# Shaping a minibinder for a Planctomycetota prolyl isomerase

The surface this binder covers is a patchwork of strands, loops and helical segments, with aromatic and aliphatic side chains alongside charged ones. It belongs to a peptidyl-prolyl cis-trans isomerase from Planctomycetota.

The target sequence: MKTWLPGCLLGLLFIAPACRSTAPTSPPIVPEPDFPVAQDSAPAQRTSISFLDKPELQADTGPMDASPAPDFSETDSGLNYRVLRHSDGRKPTAASTVTVHYRGWLDNGKEFDSSYERGEPTTFPLGSVVAGWTEGLQLVGEGGMIELWVPSHLGYGERGSPGSIPAHAHLHFIVELVSID

The starting 92-residue minibinder: QGNGINLPLIQNLNPEALEIMGEFLRKELKKRYPSEEAKKEVDEIVDEFERKLEEIKKKMEKGPSKELDDRLFNLVEEFKRKLKEFQEREAQ

This is the structural model for those sequences.
């Protein structure tokens, strides 16, 4: 099983319970990278794991700006993001269809999905995916690249994705906005 | 051949968003797997998904409920499983 880690692309979904976003922008050091997100009784600690901290994640992506944003910004929903490659291109809306390259990993650094490993980008209606992506991709112009830390309520919620994403998981992504349809 | 269509982060359980995703996948899978047998199977999978989704939408007109949310979740998981199995057969 190798071509696309097919067990990792299962099921998106959540009925997020209200509240309990634990994603302030606090810089306290990420605790244990091996901390499993299977602990569903306490909010997962926000990690400082970022794309720039993991050179192996950078090797398969398009180029970044020489000086990307050094820190995450947080939106009102609790989404944390950094622009890795700026673009003056137009931004998508929730009604757009977009084509992206991306990688996703758990807080412990384990990758669960990658379009780069599949060798081709992925196209989808932006309004139909995890809320963190729907919001996050509207923050970057066509041709840009953005890093997202997605708290579980903007991702797979308390249900997770059976066989792939644990309940209450927070996720990291890099996303290259290749084109807007 | 090679990679199938990745079933991405389908997560918005709003029925209208799911209708858009279903029709999008119907179109894209037929482009990727153009044999008449494959296109027929794609239509069958998406038609079943849309039929069940419409049933749930009608019941939701009477108000939201936990049971209907669970049914949407299960419907989407079934849809993803059927599409994954379809793509695996086509890759052989």
């Amino acid at each position: 099983m190798k071509t696309w880690l097919p067990g990792c692309l299962l099921g998106l979904l959540f009925i997020a319970p209200a509240c309990r976003s634990t994603a302030p922008t606090s810089p306290p050091i990420v605790p244990e990278p091996d901390f499993p997100v299977a602990q569903d009784s306490a909010p997962a600690q926000r990690t400082s794991i970022s794309f720039l901290d993991k050179p192996e994640l950078q090797a398969d992506t398009g180029p970044m700006d020489a000086s990307p944003a050094p820190d995450f910004s947080e939106t009102d929903s609790g989404l944390n993001y950094r622009v890795l490659r700026h673009s003056d291109g137009r931004k998508p809306t929730a009604a757009s269809t977009v084509t992206v390259h991306y990688r996703g990993w758990l807080d412990n650094g384990k990758e669960f999905d990658s379009s780069y490993e599949r060798g081709e980008p992925t196209t989808f209606p932006l309004g139909s995916v995890v809320a963190g992506w729907t919001e996050g991709l509207q923050l970057v112009g066509e041709g840009g690249m953005i890093e997202l830390w997605v708290p579980s309520h903007l991702g797979y919620g308390e249900r997770g994705s059976p066989g792939s994403i644990p309940a209450h998981a927070h996720l990291h992504f890099i996303v290259e906005l290749v084109s807007i349809d | 051949q090679g990679n199938g269509i990745n079933l991405p982060l389908i997560q918005n359980l709003n029925p209208e968003a799911l209708e858009i995703m279903g029709e999008f996948l119907r179109k894209e899978l037929k482009k990727r797997y153009p044999s008449e047998e494959a296109k027929k199977e794609v239509d069958e999978i998406v038609d079943e998904f849309e039929r069940k989704l419409e049933e749930i939408k009608k019941k939701m007109e009477k108000g939201p409920s936990k049971e209907l949310d669970d049914r949407l979740f299960n419907l989407v998981e079934e849809f993803k499983r059927k599409l994954k199995e379809f793509q695996e057969r086509e890759a052989q």

At the outset, the binder's N-terminal loop runs along target Gly127 to Val130. Its first helix lies over target Pro125, and its third reaches target Arg159.

Every structure and binding outcome here is computed, not measured. Each variant mutates the working design, meaning the best binder so far.

## 1. F24L and K84A

Do F24L and K84A hold the target more firmly than the starting design does? No, the predicted hold is weaker.

Binder Phe24 rests against target Thr97, Thr123, Phe124 and Pro125, while leucine reaches only Pro125. Binder Lys84 has just a glancing contact to lose, so the missing ring is the likelier cause.

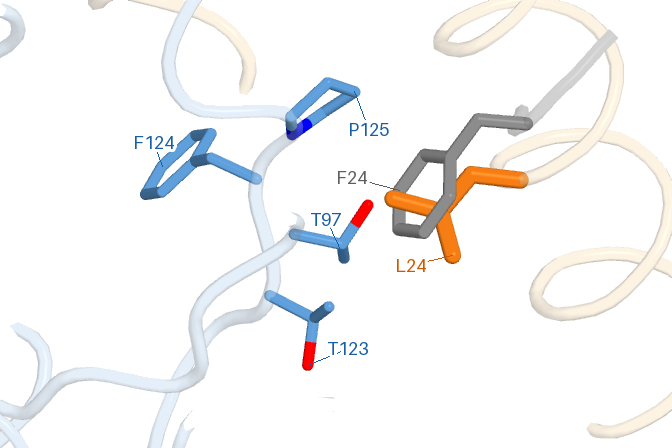
F24L, with the old side chain in gray, the new in orange, and target Thr97, Thr123, Phe124 and Pro125 in blue. Dashes in these pictures mark polar contacts in a single prediction; a bond that most other predictions lack is treated as absent in the text.

## 2. L7Y and R32P

How do L7Y and R32P change affinity? They are predicted to leave it about the same, and neither is kept.

Binder position 7 has no stable contact either way. Proline removes binder Arg32's salt bridge to target Glu120, suggesting that this pairing is dispensable.

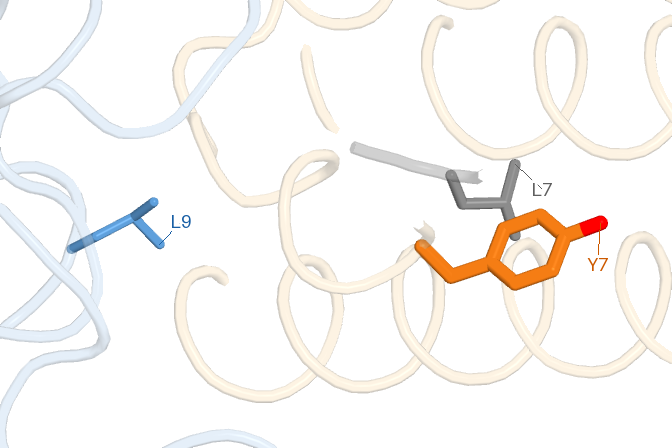
L7Y, shown with target Leu9.

## 3. L13F

Does the L13F variant gain or lose affinity? Neither: predicted affinity is roughly unchanged, so leucine stays.

Neither side chain settles against the target from this loop position, so the added ring appears to have nothing to grip.

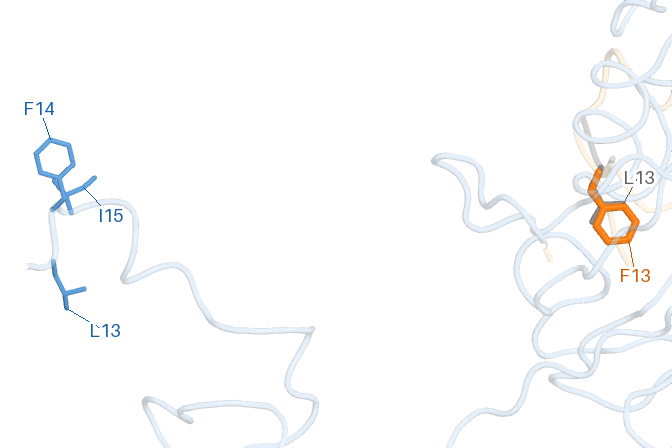
L13F, with the target's own Leu13, Phe14 and Ile15.

## 4. I10Y

What happens to binding in the I10Y variant? It is predicted to go up, and this becomes the working design.

In the binder's loop, Ile10 only grazes target Ser128, whereas tyrosine lies against target Phe124, Pro125 and Ser128. Aromatic rings pair well with proline and phenylalanine, which probably outweighs the contacts binder Met21 loses as the binder resettles.

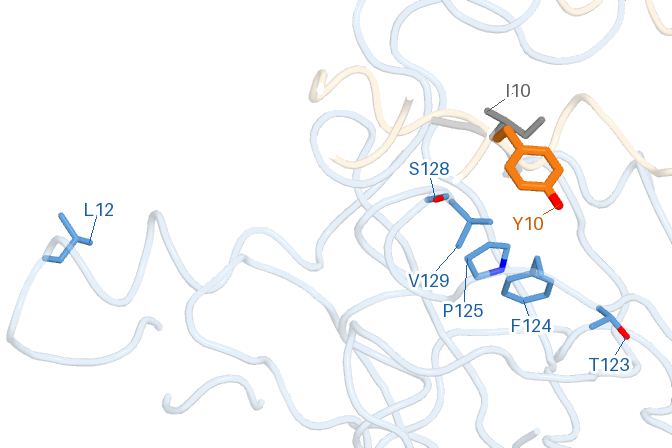
I10Y, with target Phe124, Pro125, Ser128 and Val129.

## 5. N12G

Does N12G leave the target more firmly bound? No, less firmly, according to the prediction.

Binder Asn12 hydrogen-bonds to the backbone of target Gly127 and Ser128. Glycine keeps neither bond, and neighboring binder Gln11 loses its packing too. Asparagine seems to pin down a loop that glycine leaves too flexible.

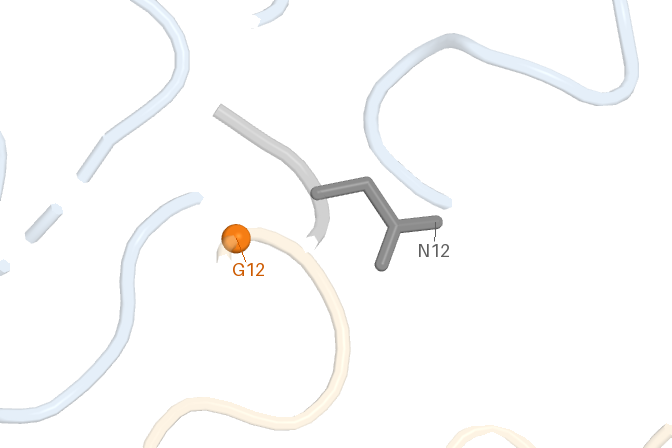
N12G, with the old binder overlaid on the new pose and no target residue near enough to draw.

## 6. D69Y, D70W and F73Y

How do D69Y, D70W and F73Y affect affinity? They lower it sharply in the model.

In the binder's third helix, Asp70 forms a salt bridge with target Arg159. Tryptophan still touches that arginine but cannot balance its charge. Binder Tyr73 keeps its Arg159 contact, and Tyr69 finds target Pro33. The lost bridge or the added bulk could be responsible.

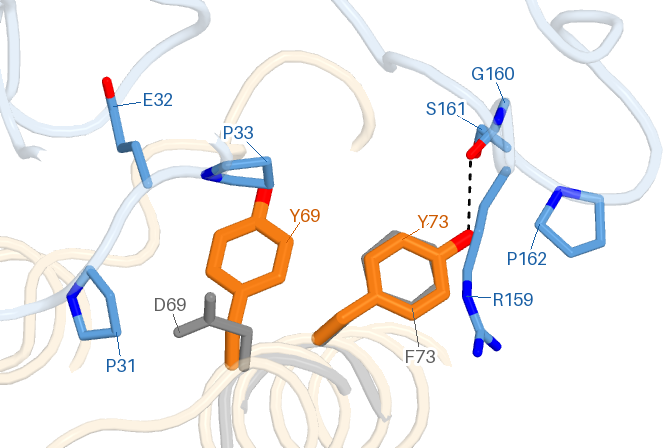
D69Y and F73Y, old binder overlaid on the new pose, with target Pro33, Arg159 and Pro162.

## 7. Y10I, A17M and M21I

Is affinity gained or lost with Y10I, A17M and M21I? The variant loses predicted affinity.

Reverting binder Tyr10 gives up its contacts with target Phe124 and Pro125. In the first helix, Met17 and Ile21 both lean on target Ser128, apparently without compensating. That fits the earlier result for I10Y alone.

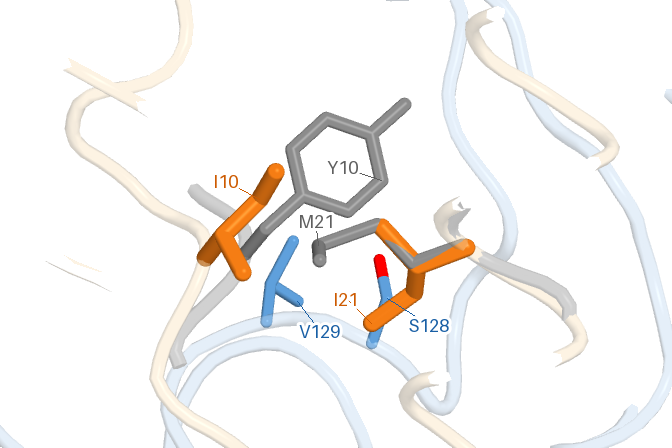
Y10I and M21I, old binder overlaid on the new pose, with target Ser128 and Val129.

## 8. N6S and F24H

Where does binding go with N6S and F24H? It is expected to rise, and both join the working design.

Binder Ser6 preserves asparagine's hydrogen bonds to target Tyr102 and Asp113. Binder His24 lets go of target Phe124 but stays against Thr123 and Pro125, adding a hydrogen bond to Thr123's backbone. A polar ring may suit this strand, though neither mutation is tested alone.

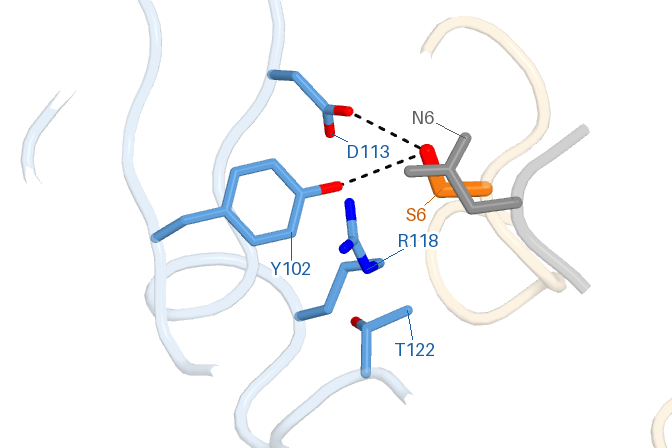
N6S, with target Tyr102, Asp113, Arg118 and Thr122.

## 9. Q11D, N12P and F73H

Do Q11D, N12P and F73H tighten the hold on the target? No, the modelled hold is far weaker.

Proline has neither a backbone NH nor an amide side chain, and binder position 12 loses its bonds to target Gly127 and Ser128. Binder Asp11 loses touch with target Tyr156, while His73 still meets target Arg159. The binder docks differently, plausibly because its loop is disrupted.

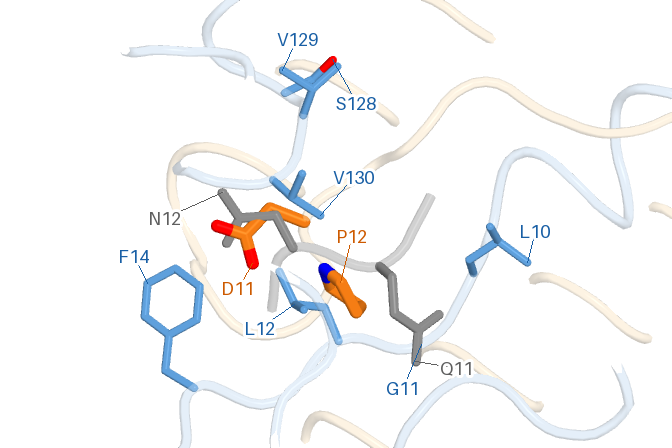
Q11D and N12P, old binder overlaid on the new pose, with target Ser128, Val129 and Val130.

## 10. Q11D and R32Y

What do Q11D and R32Y do to affinity? They are predicted to lower it.

Binder Asp11 keeps glutamine's partners but puts a charge beside target Val130 and Tyr156, where shedding water may be costly. Binder Tyr32 replaces the salt bridge to target Glu120 with a hydrogen bond. Since losing that bridge was tolerated earlier, suspicion falls on aspartate.

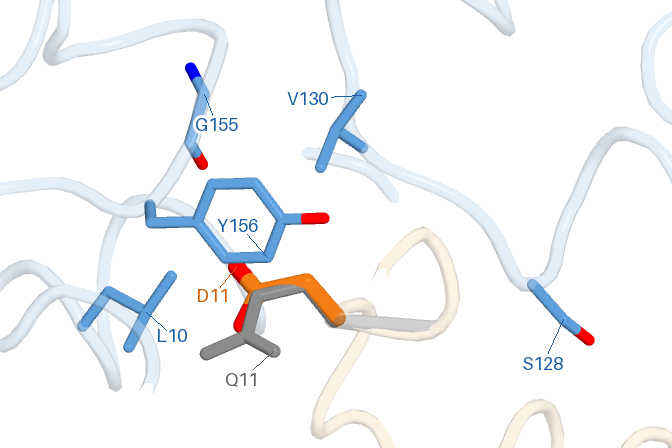
Q11D, old binder overlaid on the new pose, with target Ser128, Val130 and Tyr156.

## 11. Q11D and E77M

Does pairing Q11D with E77M gain or lose affinity? Computed affinity falls.

Binder Asp11 keeps its backbone bond to target Ser128 but no longer reaches Val130. In the third helix, Met77 settles against target Pro162. Aspartate is common to three weaker variants now, and may be too short or too charged here.

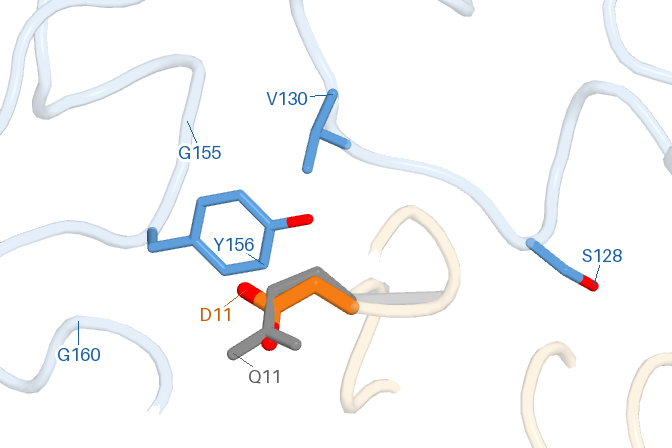
Q11D, with target Ser128, Val130 and Tyr156.

## 12. Q11M and E77M

What happens to binding with Q11M and E77M? It goes down in the prediction.

Binder Met11 retains glutamine's contacts, and Met77 only skims target Pro162. Elsewhere, binder His24 gains target Phe124 while Tyr10 loses target Pro125. These contacts do not clearly explain the drop.

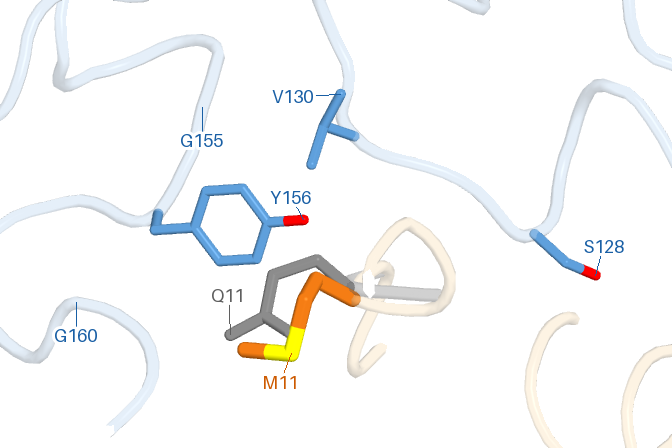
Q11M, with target Ser128, Val130 and Tyr156.

## 13. P8A, K66E and E77M

Is the target bound more firmly with P8A, K66E and E77M? Yes, the predicted hold is firmer, and all three enter the working design.

Binder Ala8 keeps the backbone bond to target Tyr156, Met77 merely brushes target Ser161, and Tyr10 now also reaches target Val129. K66E removes a positive charge near target Arg159 without forming a salt bridge. Relief of that repulsion is a plausible explanation, but no variant isolates it.

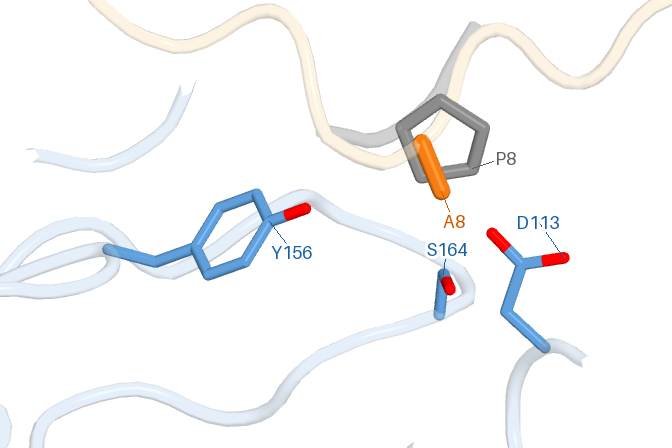
P8A, with target Asp113, Tyr156 and Ser164.

## 14. A8L, L9E and H24D

How do A8L, L9E and H24D change affinity? Predicted affinity drops steeply.

All three positions lose their grip. Binder Leu9 normally nestles among target Tyr102, Phe124, Val129, Trp133 and Phe173, with its backbone bonded to Val130. Glutamate is a poor match for that hydrophobic pocket, although the hydrogen bonds lost at binder positions 8 and 24 may also matter.

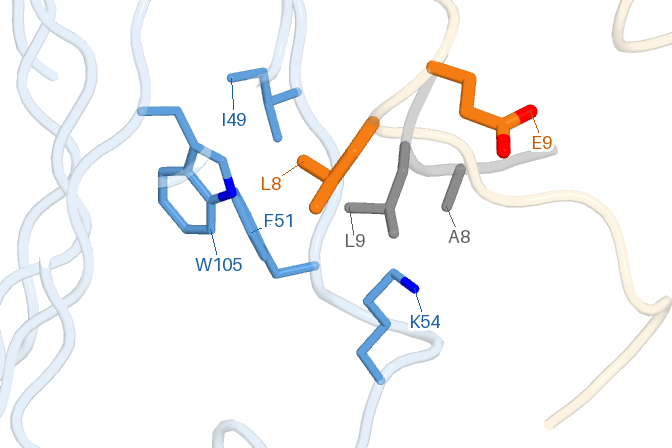
L9E and A8L, old binder overlaid on the new pose, with target Ile49, Phe51, Lys54 and Trp105.

## 15. L9P and A17G

Does the variant with L9P and A17G gain or lose affinity? It is predicted to lose affinity.

Binder Pro9 stays in the pocket but falls short of target Phe173. Binder Gly17 loses alanine's backbone bond to target Ser128. Shallower filling of the pocket or a looser first helix could each contribute.

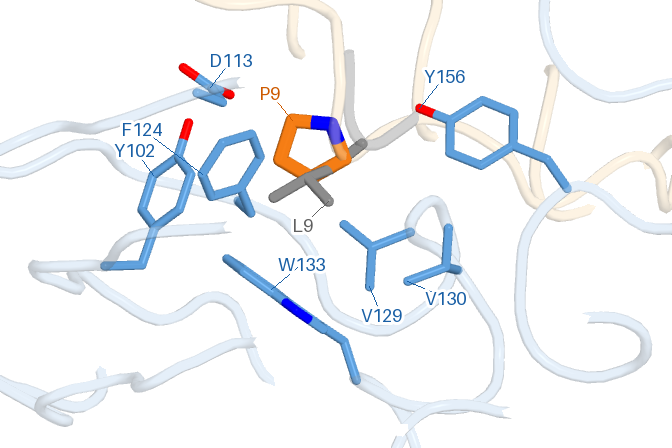
L9P, with target Tyr102, Phe124, Val129 and Trp133.

## 16. A8P and Y10A

What becomes of binding with A8P and Y10A? It is expected to fall a long way.

Binder Pro8, present in earlier working designs, keeps the bond to target Tyr156. Ala10 cannot span target Phe124, Pro125, Ser128 and Val129 as tyrosine does, and binder Asn12 comes loose too. The missing ring is the likelier cause.

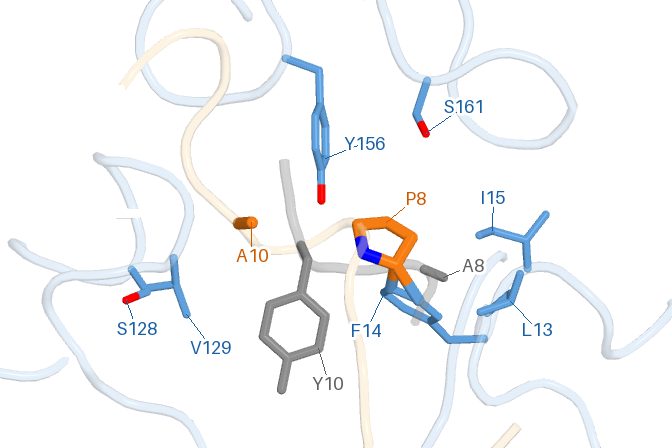
Y10A and A8P, old binder overlaid on the new pose, with target Ser128, Val129 and Tyr156.

## 17. N3A

Does N3A hold the target more firmly? No, about as firmly in the model, and it is not kept.

Binder Asn3 has only fleeting contact with target Arg118 and Glu120, so alanine presumably gives up little.

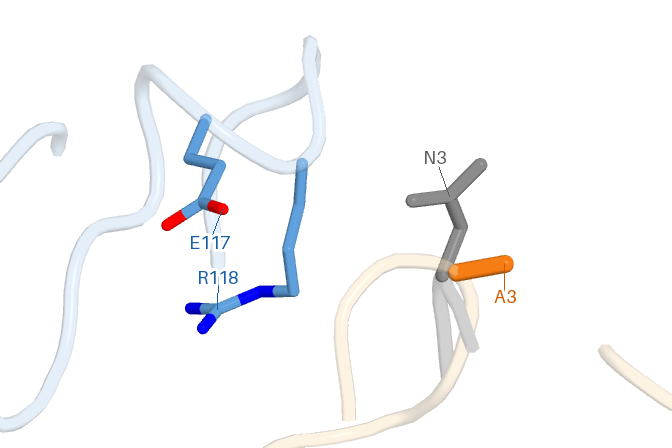
N3A, with target Glu117 and Arg118.

## What this target wants from a binder

The best design is variant 13, carrying N6S, P8A, I10Y, F24H, K66E and E77M. It is predicted to bind far better than the starting design, with a confidently modelled interface.

Its sequence: QGNGISLALYQNLNPEALEIMGEHLRKELKKRYPSEEAKKEVDEIVDEFERKLEEIKKKMEKGPSEELDDRLFNLVMEFKRKLKEFQEREAQ

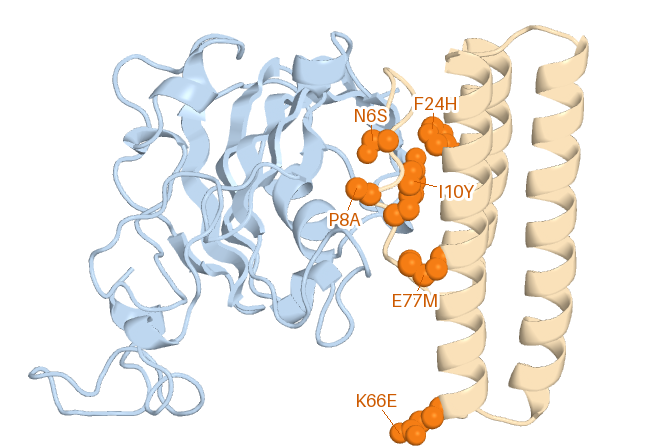
The final complex, with the target pale blue, the binder pale orange, and side chains changed from the start as orange spheres.

The predictions favor an interface centered on the binder's N-terminal loop. Leu9 fills the target's hydrophobic pocket, and Tyr10, the only improvement tested alone, lays a ring across target Phe124 and Pro125. Binder Gln11 and Asn12, both neutral amides, secure the loop along target Gly127 to Val130, while Ser6 offers a hydrogen bond to target Asp113.

In the helices, the predictions favor a hydrogen-bonding ring at binder position 24, beside target Thr123. Around target Arg159, they favor the binder's acidic Asp70 and aromatic Phe73, with no positive charge at position 66. These preferences are less certain because they come from combined mutations.

The changes to avoid, judging by predicted binding, are charge or proline at binder position 9, a smaller side chain at 10, aspartate or methionine at 11, glycine or proline at 12, leucine or aspartate at 24, and bulky aromatics replacing the acids at 69 and 70.